# Side-Chain Edits at a RimJ/RimL-Family Acetyltransferase Surface

The target was a protein N-acetyltransferase of the RimJ/RimL family from Bacillales.

Target sequence: MVNLVPHSLDFAERIFQLSSDEEVNHHLSFKDDSVEETKWFITHIINEEKEGRAVSRVILDDRLEPIGLTTLMSINHDKRSCHLGSWLGKDYWGKGYNQEAKEQILEIAFEQLGLERVFAGARAENIRSQKAQEKLPYITLNVQDLYPQELETLEKKEKVPCVLHAFFKEDFLKYKAKARISALNK

Starting binder sequence: SLDELYKKVKKKADSGITAGKLAMLLFEALRERLKELGIEDILSDEDWTEVQAIAQAKVYDDWGFKLDQ

The predicted pose of the binder on its target:
């Protein structure tokens, strides 16, 4: 079971190391060339969280080692929506950590922050990320026709064609309720 | 304006510049602007932290979301 902890500068060297793998940083919106650049992003996202526009969490594995990052970004309290981005170091792919981390950060979004929608996007070229998203039991795929402005914003920032998915509060809470019932049968 | 300054800094930057380096360049440009206004020496450490946050927010807002793996 992964644990989410608040971001801090103490994670800078480890986060830089994890994100420097070429297979990992190929999928990230931008790359850092040094620990100093990683520190600049960390101070930025901590300040965004202080101002209520983001929630950023470092993902720890069961040995409490940092293995990745999950962030709610562009929180809009009037629309009750945000965007979600998550990544794991390459050695931690294919182990179920992505779903564990997403469940915990979505609990923050829907149950603590009172949001209704969390958008998740992928570059159209990023087949791995799209396949990983498709496996999530509470995701709604291809919502760009319902939210064309959100797709436009995402594509302007990523500078490439994207697909847009969403997590809706009601779908997530229904999934959680069903999972709790299933756990009673163990 | 901040928008005008950012556009000038981005225009001069290498096409392969990282977001972090661009944020640092924008911070330096802001520092030079404040020096030209004669107020650099009266700003506190907290004021400089805010100037850095302004540069960071401007750049990172332009550089996108962090998509899933």
């Amino acid at each position: 079971m992964v644990n989410l902890v608040p971001h801090s500068l103490d994670f800078a060297e480890r986060i830089f190391q994890l994100s420097s793998d070429e297979e990992v940083n190929h999928h990230l919106s931008f790359k850092d060339d040094s620990v100093e650049e990683t520190k600049w992003f960390i101070t930025h996202i901590i300040n965004e969280e202080k101002e209520g526009r983001a929630v950023s969490r470092v993902i720890l594995d069961d040995r409490l080692e940092p293995i990745g990052l999950t962030t709610l970004m562009s929180i809009n309290h009037d629309k009750r929506s945000c965007h979600l981005g998550s990544w794991l170091g390459k050695d931690y792919w294919g182990k179920g950590y992505n779903q564990e981390a997403k469940e915990q950060i979505l609990e923050i979004a829907f149950e603590q922050l009172g949001l209704e929608r969390v958008f998740a996007g992928a570059r159209a070229e990023n087949i791995r990320s799209q396949k990983a998203q498709e496996k999530l039991p509470y995701i709604t795929l291809n919502v760009q026709d319902l939210y064309p402005q959100e797709l436009e914003t995402l594509e302007k920032k990523e500078k490439v064609p994207c697909v847009l998915h969403a997590f809706f509060k009601e779908d997530f809470l229904k999934y959680k309720a069903k999972a709790r019932i299933s756990a009673l049968n163990k | 304006s901040l928008d005008e300054l950012y556009k000038k800094v981005k225009k001069k930057a290498d096409s392969g510049i990282t977001a972090g380096k661009l944020a640092m360049l924008l911070f330096e440009a802001l520092r030079e602007r404040l020096k030209e206004l004669g107020i650099e020496d009266i700003l506190s450490d907290e004021d400089w932290t805010e100037v850095q946050a302004i540069a960071q927010a401007k750049v990172y807002d332009d550089w996108g979301f962090k998509l899933d793996q």

Every structure and binding outcome described here was computed; none was measured.

## Lys21→Arg, Phe27→Val and Ala57→Arg

Once the Lys21→Arg, Phe27→Val, Ala57→Arg candidate was considered, binding to the target was expected to decrease relative to the baseline, meaning the best design so far, here the starting binder. That baseline was retained. On binder helix 2, Lys21 had formed salt bridges with target Asp33 and Glu37, whereas Arg21 made only slight contact with Glu37. Val27 still packed against target Trp40, as Phe27 had. On helix 3, Arg57 gained a salt bridge with target Glu48 but lay near target Arg53, whose like charge may have offset the gain.

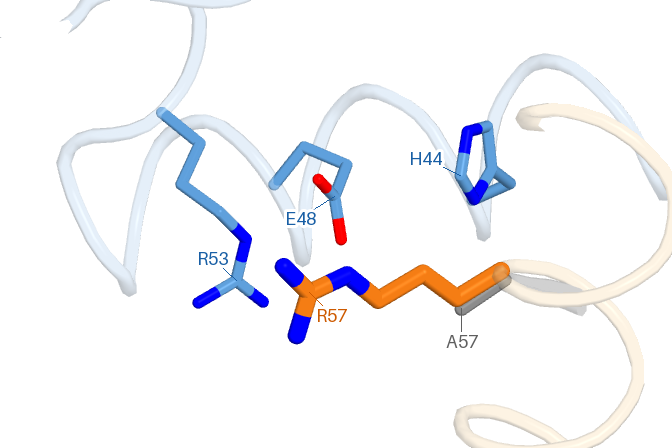
Ala57→Arg, with the old side chain in gray, the new one in orange, and target residues His44, Glu48 and Arg53 in blue. Dashes in these pictures mark polar contacts in a single prediction; the text follows the consensus of the predictions, so the two can differ.

## Gln52→Glu, Ala53→Lys and Trp63→Phe

Following Gln52→Glu, Ala53→Lys and Trp63→Phe, predicted binding to the target was essentially unaltered, and the baseline stayed in place. All three residues sit on binder helix 3. Glu52 kept the packing of Gln52 on target Trp40, and Lys53 packed on target Asn47, which Ala53 had only grazed. Phe63 preserved the contact of Trp63 with target Phe30, perhaps because both side chains are aromatic. Elsewhere, binder Gln56 lost its hydrogen bond to the backbone of Trp40.

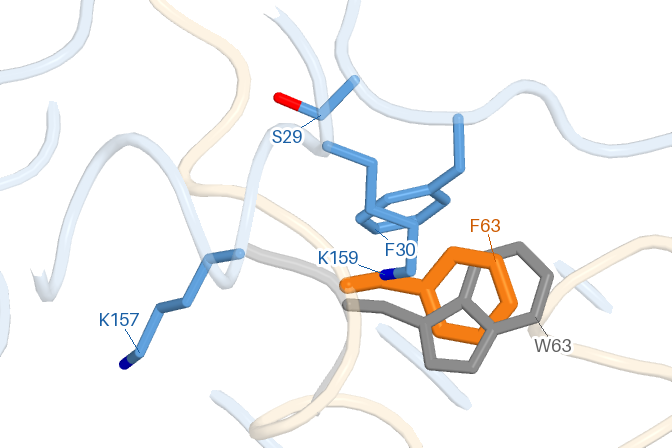
Trp63→Phe, shown with target residues Ser29, Phe30, Lys157 and Lys159.

## Lys66→Phe and Asp68→Leu

Now, with Lys66→Phe and Asp68→Leu, predicted binding to the target got better, so both edits were carried into a new baseline. They lie in the binder's C-terminal loop. Lys66 had packed on target Phe30, Phe41 and Met73; Phe66 kept these and added Leu69, Gly85 and Trp87. Asp68 gave up a salt bridge with target Lys102 and side-chain hydrogen bonds to Gln133 and the Ser86 backbone. Leu68 packed on Ala120 and Gln133 instead, retaining its own backbone's hydrogen bond to Ser129. Uncharged side chains may suit this region better, though the two edits were not separated.

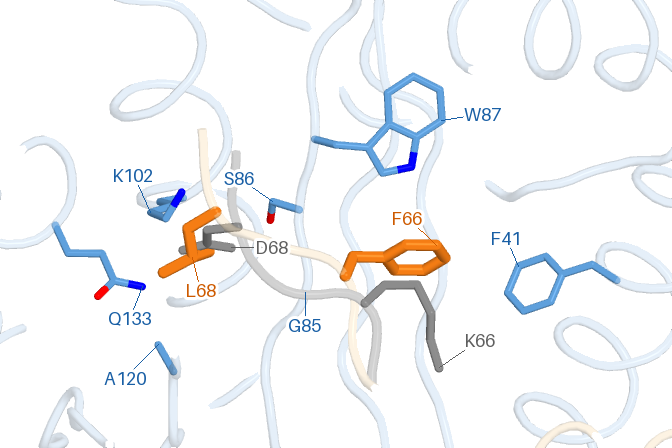
Lys66→Phe and Asp68→Leu, shown with target residues including Phe41, Trp87, Lys102 and Gln133.

## Lys21→Asn and Leu67→Gln

Once the Lys21→Asn, Leu67→Gln candidate was considered, binding to the target was expected to decrease greatly relative to the baseline, which was left unchanged. On helix 2, Asn21 replaced salt bridges to target Asp33 and Glu37 with a faint touch on Glu37. An uncharged side chain cannot form those bridges, a likely part of the cost. In the C-terminal loop, Leu67 had packed on target His27; Gln67 made only marginal contacts with Ser86, Gly121, Ala122 and Leu154.

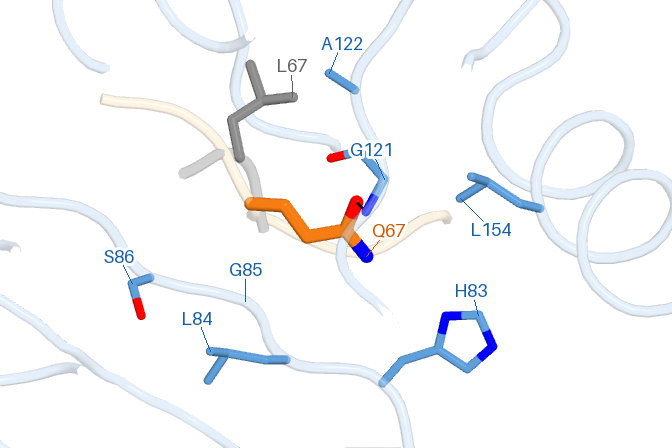
Leu67→Gln, shown with target residues including Ser86, Gly121, Ala122 and Leu154.

## Gln56→Glu and Leu67→Arg

Following Gln56→Glu and Leu67→Arg, predicted binding to the target was strongly reduced, and the baseline remained. In it, helix 3 residue Gln56 packed on target Trp40 and His44 while its side chain hydrogen-bonded to Thr43 and the Trp40 backbone. Loop residue Leu67 packed on His27. The model gave no reliable placement for the new pair, so their contacts could not be read. Introducing charge at two previously uncharged positions may have contributed.

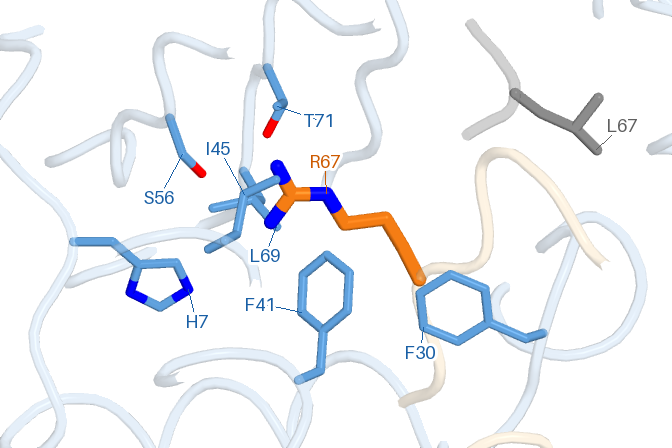
Leu67→Arg, with the variant laid onto the earlier design's pose, near target residues including His7, Phe30 and Phe41.

## Ala23→Leu, Asp62→Glu and Trp63→Ser

Now, with Ala23→Leu, Asp62→Glu and Trp63→Ser, predicted binding to the target got much worse, and the baseline was kept. Helix 2 residue Ala23 had packed on target Trp40. On helix 3, the backbone of Asp62 had hydrogen-bonded to target Lys159, and Trp63 had packed on Phe30. The candidate's pose was too uncertain to show what replaced these contacts. Small, polar Ser63 probably could not stand in for an aromatic ring beside Phe30, but the other edits may also have mattered.

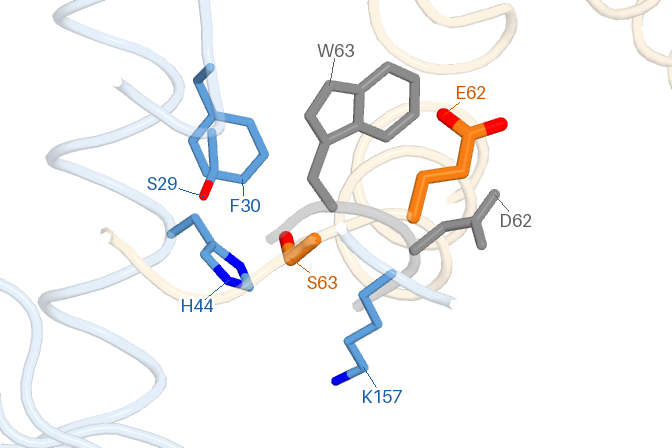
Asp62→Glu and Trp63→Ser, shown with target residues Ser29, Phe30, His44 and Lys157.

## Gly20→Asn, Gln56→Leu and Ala57→Ser

Once the Gly20→Asn, Gln56→Leu, Ala57→Ser candidate was considered, binding to the target was expected to fall far below the baseline, which stood. On helix 2, Asn20 gained hydrogen bonds to target Asp32 and the Glu37 backbone, along with packing on Glu37 and Phe41. On helix 3, Leu56 still packed on Trp40, Thr43 and His44 but lost the hydrogen bonds of Gln56. Ser57, like Ala57, only brushed His44. Binder Ala19 also lost its packing on Phe30, and Tyr60 lost its contacts with Trp40 and the Phe41 backbone. These contacts did not reveal which edit was responsible.

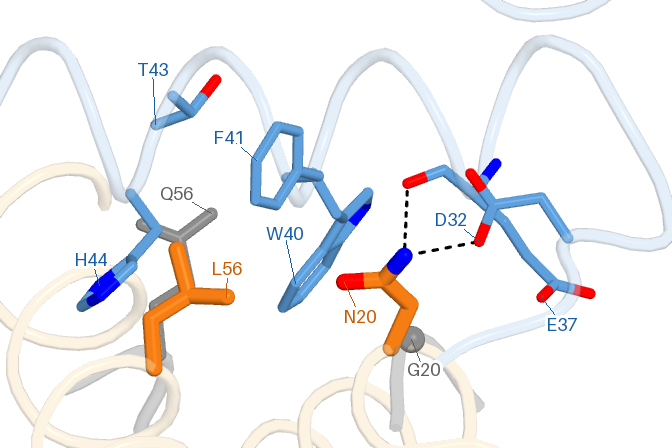
Gly20→Asn and Gln56→Leu, shown with target residues including Asp32, Glu37, Trp40 and His44.

## Lys21→Arg, Tyr60→Lys and Phe66→Arg

Following Lys21→Arg, Tyr60→Lys and Phe66→Arg, predicted binding to the target was strongly reduced, leaving the baseline as before. Helix 2 residue Lys21 had bridged target Asp33 and Glu37. Tyr60, on helix 3, had packed on Trp40, Phe41 and His44 and hydrogen-bonded to the Phe41 backbone; loop residue Phe66 had packed among Phe30, Phe41, Leu69, Met73, Gly85 and Trp87. No dependable pose emerged for the replacements. Putting positive charges where two aromatic side chains had met a largely nonpolar surface may have been unfavorable.

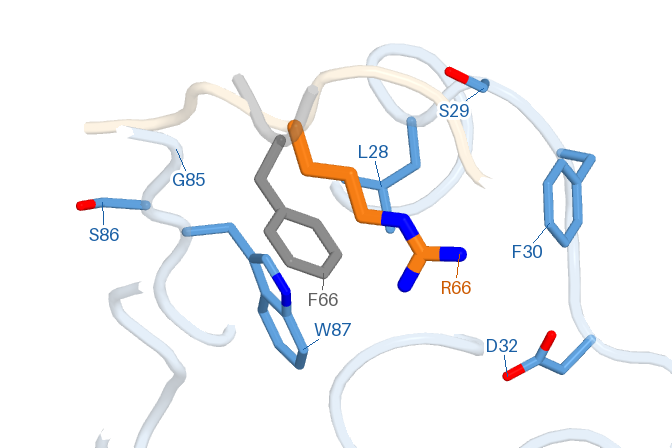
Phe66→Arg, shown with target residues including Leu28, Phe30, Gly85 and Trp87.

## Met24→Phe, Gln56→Ile and Tyr60→Lys

Now, with Met24→Phe, Gln56→Ile and Tyr60→Lys, predicted binding to the target got much worse; nothing was carried forward. The binder also adopted a different pose. On helix 2, Phe24 retained packing on target Glu37 and Trp40 but lost Glu36. On helix 3, Ile56 still packed on Trp40 and His44 without the hydrogen bonds of Gln56, while Lys60 held no stable contact in place of Tyr60's packing and hydrogen bond. Lysine lacks both the aromatic ring and the hydroxyl of tyrosine, a plausible contributor to the loss.

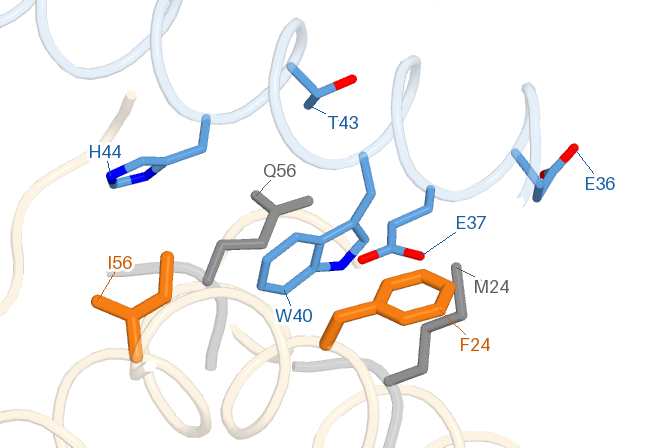
Met24→Phe and Gln56→Ile, shown with target residues Glu36, Glu37, Trp40, Thr43 and His44.

## Ala19→Pro, Trp63→Tyr and Phe65→Ser

Once the Ala19→Pro, Trp63→Tyr, Phe65→Ser candidate was considered, binding to the target was expected to increase relative to the baseline. All three edits joined Phe66 and Leu68 in the new baseline. Pro19, at the start of helix 2, kept Ala19's packing on target Phe30. Tyr63, on helix 3, also stayed on Phe30 and added Lys159, consistent with an aromatic side chain suiting that site. Loop residue Phe65 had packed on Met73, His83, Leu154 and Lys157, with backbone hydrogen bonds to Ser29 and Glu158; Ser65 kept only Met73. The gain therefore did not follow from contacts at position 65, and no single edit could be credited.

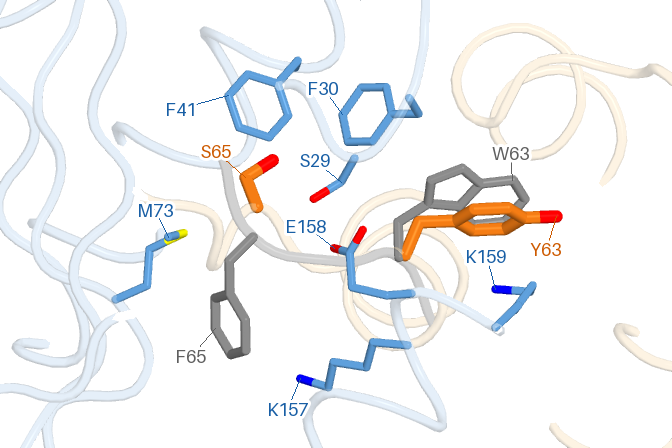
Trp63→Tyr and Phe65→Ser, shown with target residues including Phe30, Met73, Lys157 and Lys159.

## Gln56→His and Tyr63→Asp

Following Gln56→His and Tyr63→Asp, predicted binding to the target was strongly reduced, and the baseline held. Both positions lie on helix 3. Gln56 had packed on target Trp40 and His44 and hydrogen-bonded to the Trp40 backbone; Tyr63 had packed on Phe30 and Lys159. The new arrangement could not be modelled with confidence. Asp63 lacks an aromatic ring to place against Phe30, which may have weakened that contact, but the share due to His56 is unknown.

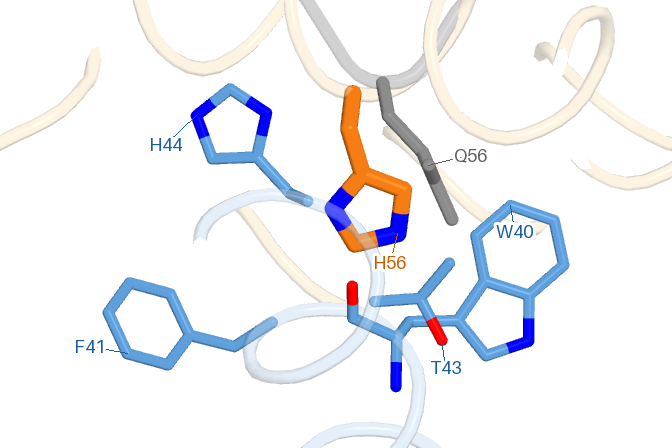
Gln56→His, shown with target residues Trp40, Phe41, Thr43 and His44.

## Gly20→Ala, Leu30→Ile and Ala53→Val

Now, with Gly20→Ala, Leu30→Ile and Ala53→Val, predicted binding to the target got worse, and the baseline was not replaced. On helix 2, Ala20 packed on target Glu37, which Gly20 had only skimmed, while residue 30 had no lasting target contact before or after. On helix 3, Val53 packed on Asn47 more fully than Ala53. Binder Tyr60 lost its packing on Trp40, but the contacts as a whole did not clearly explain the decline.

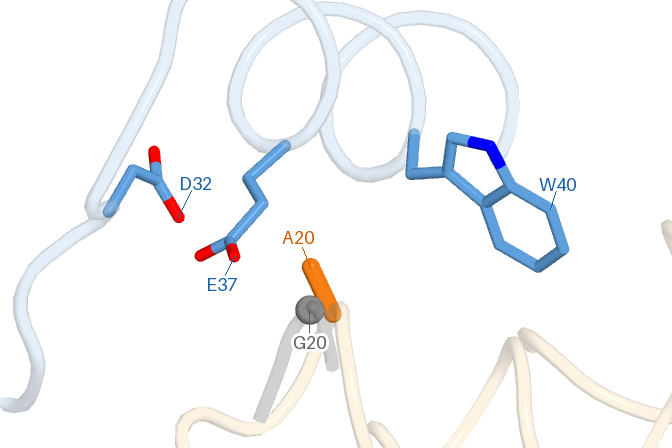
Gly20→Ala, shown with target residues Asp32, Glu37 and Trp40.

## Gln56→Met, Asp62→Thr and Phe66→Asn

Once the Gln56→Met, Asp62→Thr, Phe66→Asn candidate was considered, binding to the target was expected to stay about level with the baseline, which was retained. On helix 3, Met56 lost Gln56's hydrogen bond to the target Trp40 backbone but kept packing on Trp40 and His44 and added Thr43. Thr62 preserved the backbone hydrogen bond to Lys159. In the loop, Phe66 had packed on Met73, Ser74, His83 and Lys157 and paired with Gly121 through its backbone; Asn66 moved to Leu28 and Phe30, with a backbone hydrogen bond to Ser29. These new contacts may have balanced the losses.

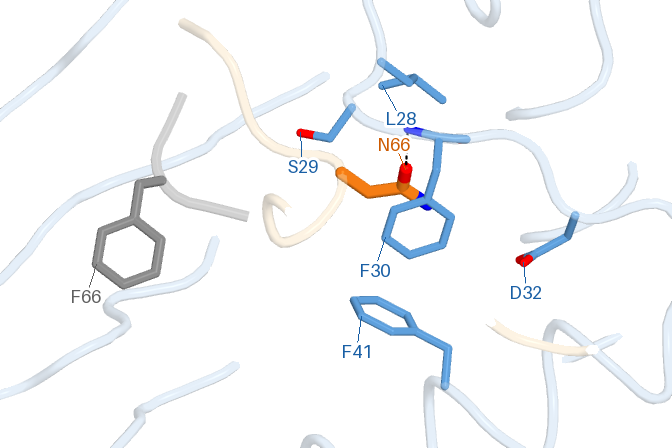
Phe66→Asn, with the old binder laid onto the new pose, near target residues including Leu28, Ser29 and Phe30.

## Met24→Tyr and Leu67→Asn

Following Met24→Tyr and Leu67→Asn, predicted binding to the target was strongly reduced, so the baseline persisted. Helix 2 residue Met24 had packed on target Glu36, Glu37 and Trp40. Loop residue Leu67 had packed on Leu28, Ala122, Arg123 and Glu158, with a backbone-to-backbone hydrogen bond to Ser86. The replacements had no trustworthy pose. Asn67 is smaller and more polar than leucine, so it may have packed less well, although Tyr24 could also have contributed.

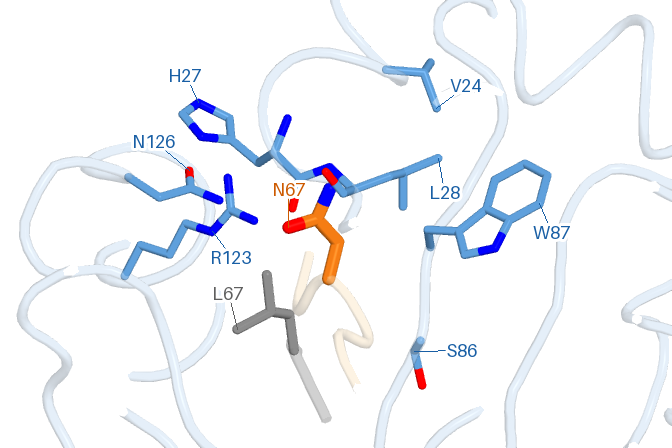
Leu67→Asn, shown with target residues including His27, Leu28, Ser86 and Arg123.

## Glu50→Asp, Ala53→Val and Asp62→Glu

Now, with Glu50→Asp, Ala53→Val and Asp62→Glu, predicted binding to the target got worse, and the baseline was unchanged. All three positions are on helix 3. Residue 50 had no persistent target contact in either form, and Val53 strengthened the packing on target Asn47. Glu62 exchanged a backbone hydrogen bond to Lys159 for a salt bridge. Binder Asp61, however, lost its salt bridge with Lys157, which may have offset that gain, and Ser65 lost its packing on Met73.

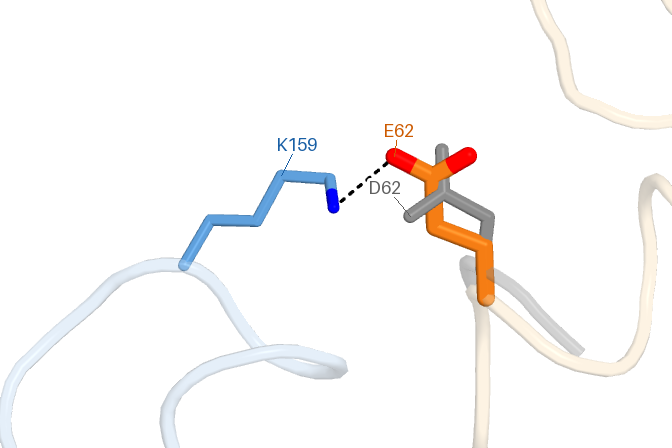
Asp62→Glu, shown with target residue Lys159.

## Pro19→Ser, Phe27→Ala and Leu67→Phe

Once the Pro19→Ser, Phe27→Ala, Leu67→Phe candidate was considered, binding to the target was expected to decrease greatly relative to the baseline, which was kept. On helix 2, Ser19 scarcely met target Phe30, where Pro19 had packed, and the smaller Ala27 still reached Trp40. In the loop, Phe67 retained Glu158 and gained Gly121 and Leu154, but lost Leu28, Ala122, Arg123 and the backbone pairing with Ser86. Phenylalanine's greater bulk may have fitted less well than leucine, though the edits were not tested apart.

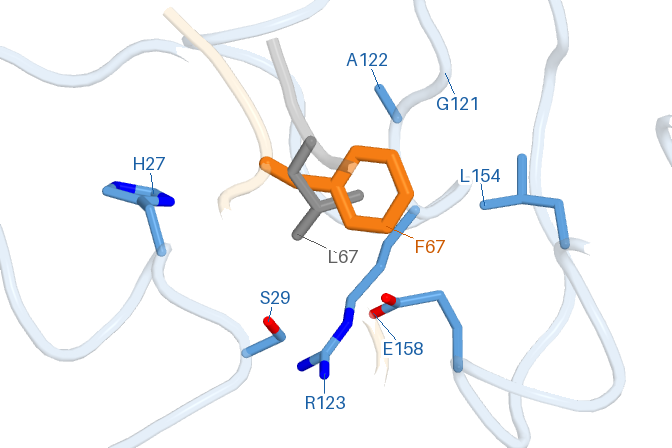
Leu67→Phe, shown with target residues including Gly121, Ala122, Leu154 and Glu158.

## Tyr60→Met and Tyr63→Glu

Following Tyr60→Met and Tyr63→Glu, predicted binding to the target was strongly reduced, and the baseline again stood. On helix 3, Tyr60 had packed on target Phe30, Trp40, Phe41 and His44 and hydrogen-bonded to the Phe41 backbone, while Tyr63 had packed on Phe30 and Lys159. No reliable pose showed what Met60 and Glu63 did instead. Losing two aromatic rings beside target aromatics is a plausible reason.

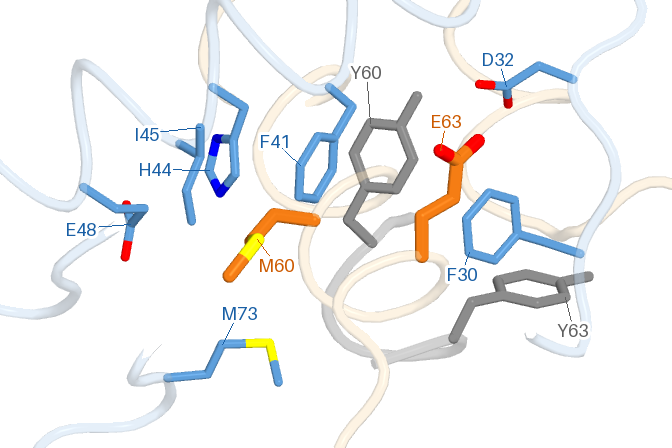
Tyr60→Met and Tyr63→Glu, shown with target residues including Phe30, Phe41, His44 and Met73.

## The Resulting Design

The overall best was the candidate carrying Ala19→Pro, Trp63→Tyr, Phe65→Ser, Lys66→Phe and Asp68→Leu. It was predicted to bind far better than the starting binder.

Final binder sequence: SLDELYKKVKKKADSGITPGKLAMLLFEALRERLKELGIEDILSDEDWTEVQAIAQAKVYDDYGSFLLQ

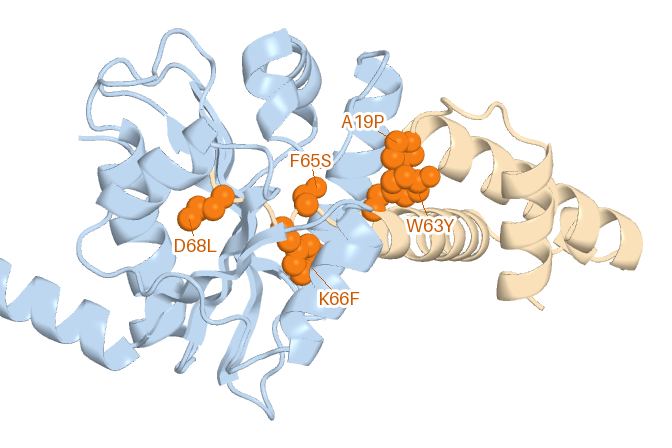
The whole final complex, with the target in pale blue, the binder in pale orange, and side chains that differ from the start as orange spheres.

## What This Target Wants from a Binder

The predictions favor a binder with two helices around target Phe30, Trp40, Phe41 and His44, and a C-terminal loop reaching Ser86 and Gly121. On helix 2, they favor lysine at 21, facing Asp33 and Glu37, with Met24 and Phe27 against Trp40. Replacements at these three positions appeared only in weaker candidates, always alongside other edits.

On helix 3, tyrosine is favored at 60; lysine and methionine both accompanied large predicted losses. Position 63 favors an aromatic side chain against Phe30: phenylalanine was tolerated and tyrosine was part of an improvement, whereas serine, aspartate and glutamate accompanied large losses. Gln56 is a sound choice, but methionine appeared in a level candidate, so its hydrogen bond to Trp40 may not be essential.

In the loop, leucine is favored at 67, since glutamine, arginine, asparagine and phenylalanine all came with large losses. Uncharged side chains are favored at 66, where phenylalanine or asparagine was acceptable in context, and leucine is favored at 68. Serine at 65 was compatible with improvement.

The predictions advise against charge at 63 or 67, and against judging an edit by added contacts alone: Gly20→Asn, Gly20→Ala and Ala53→Val all gained contacts within weaker candidates. Because every candidate combined edits, these preferences remain provisional until each change is tested alone.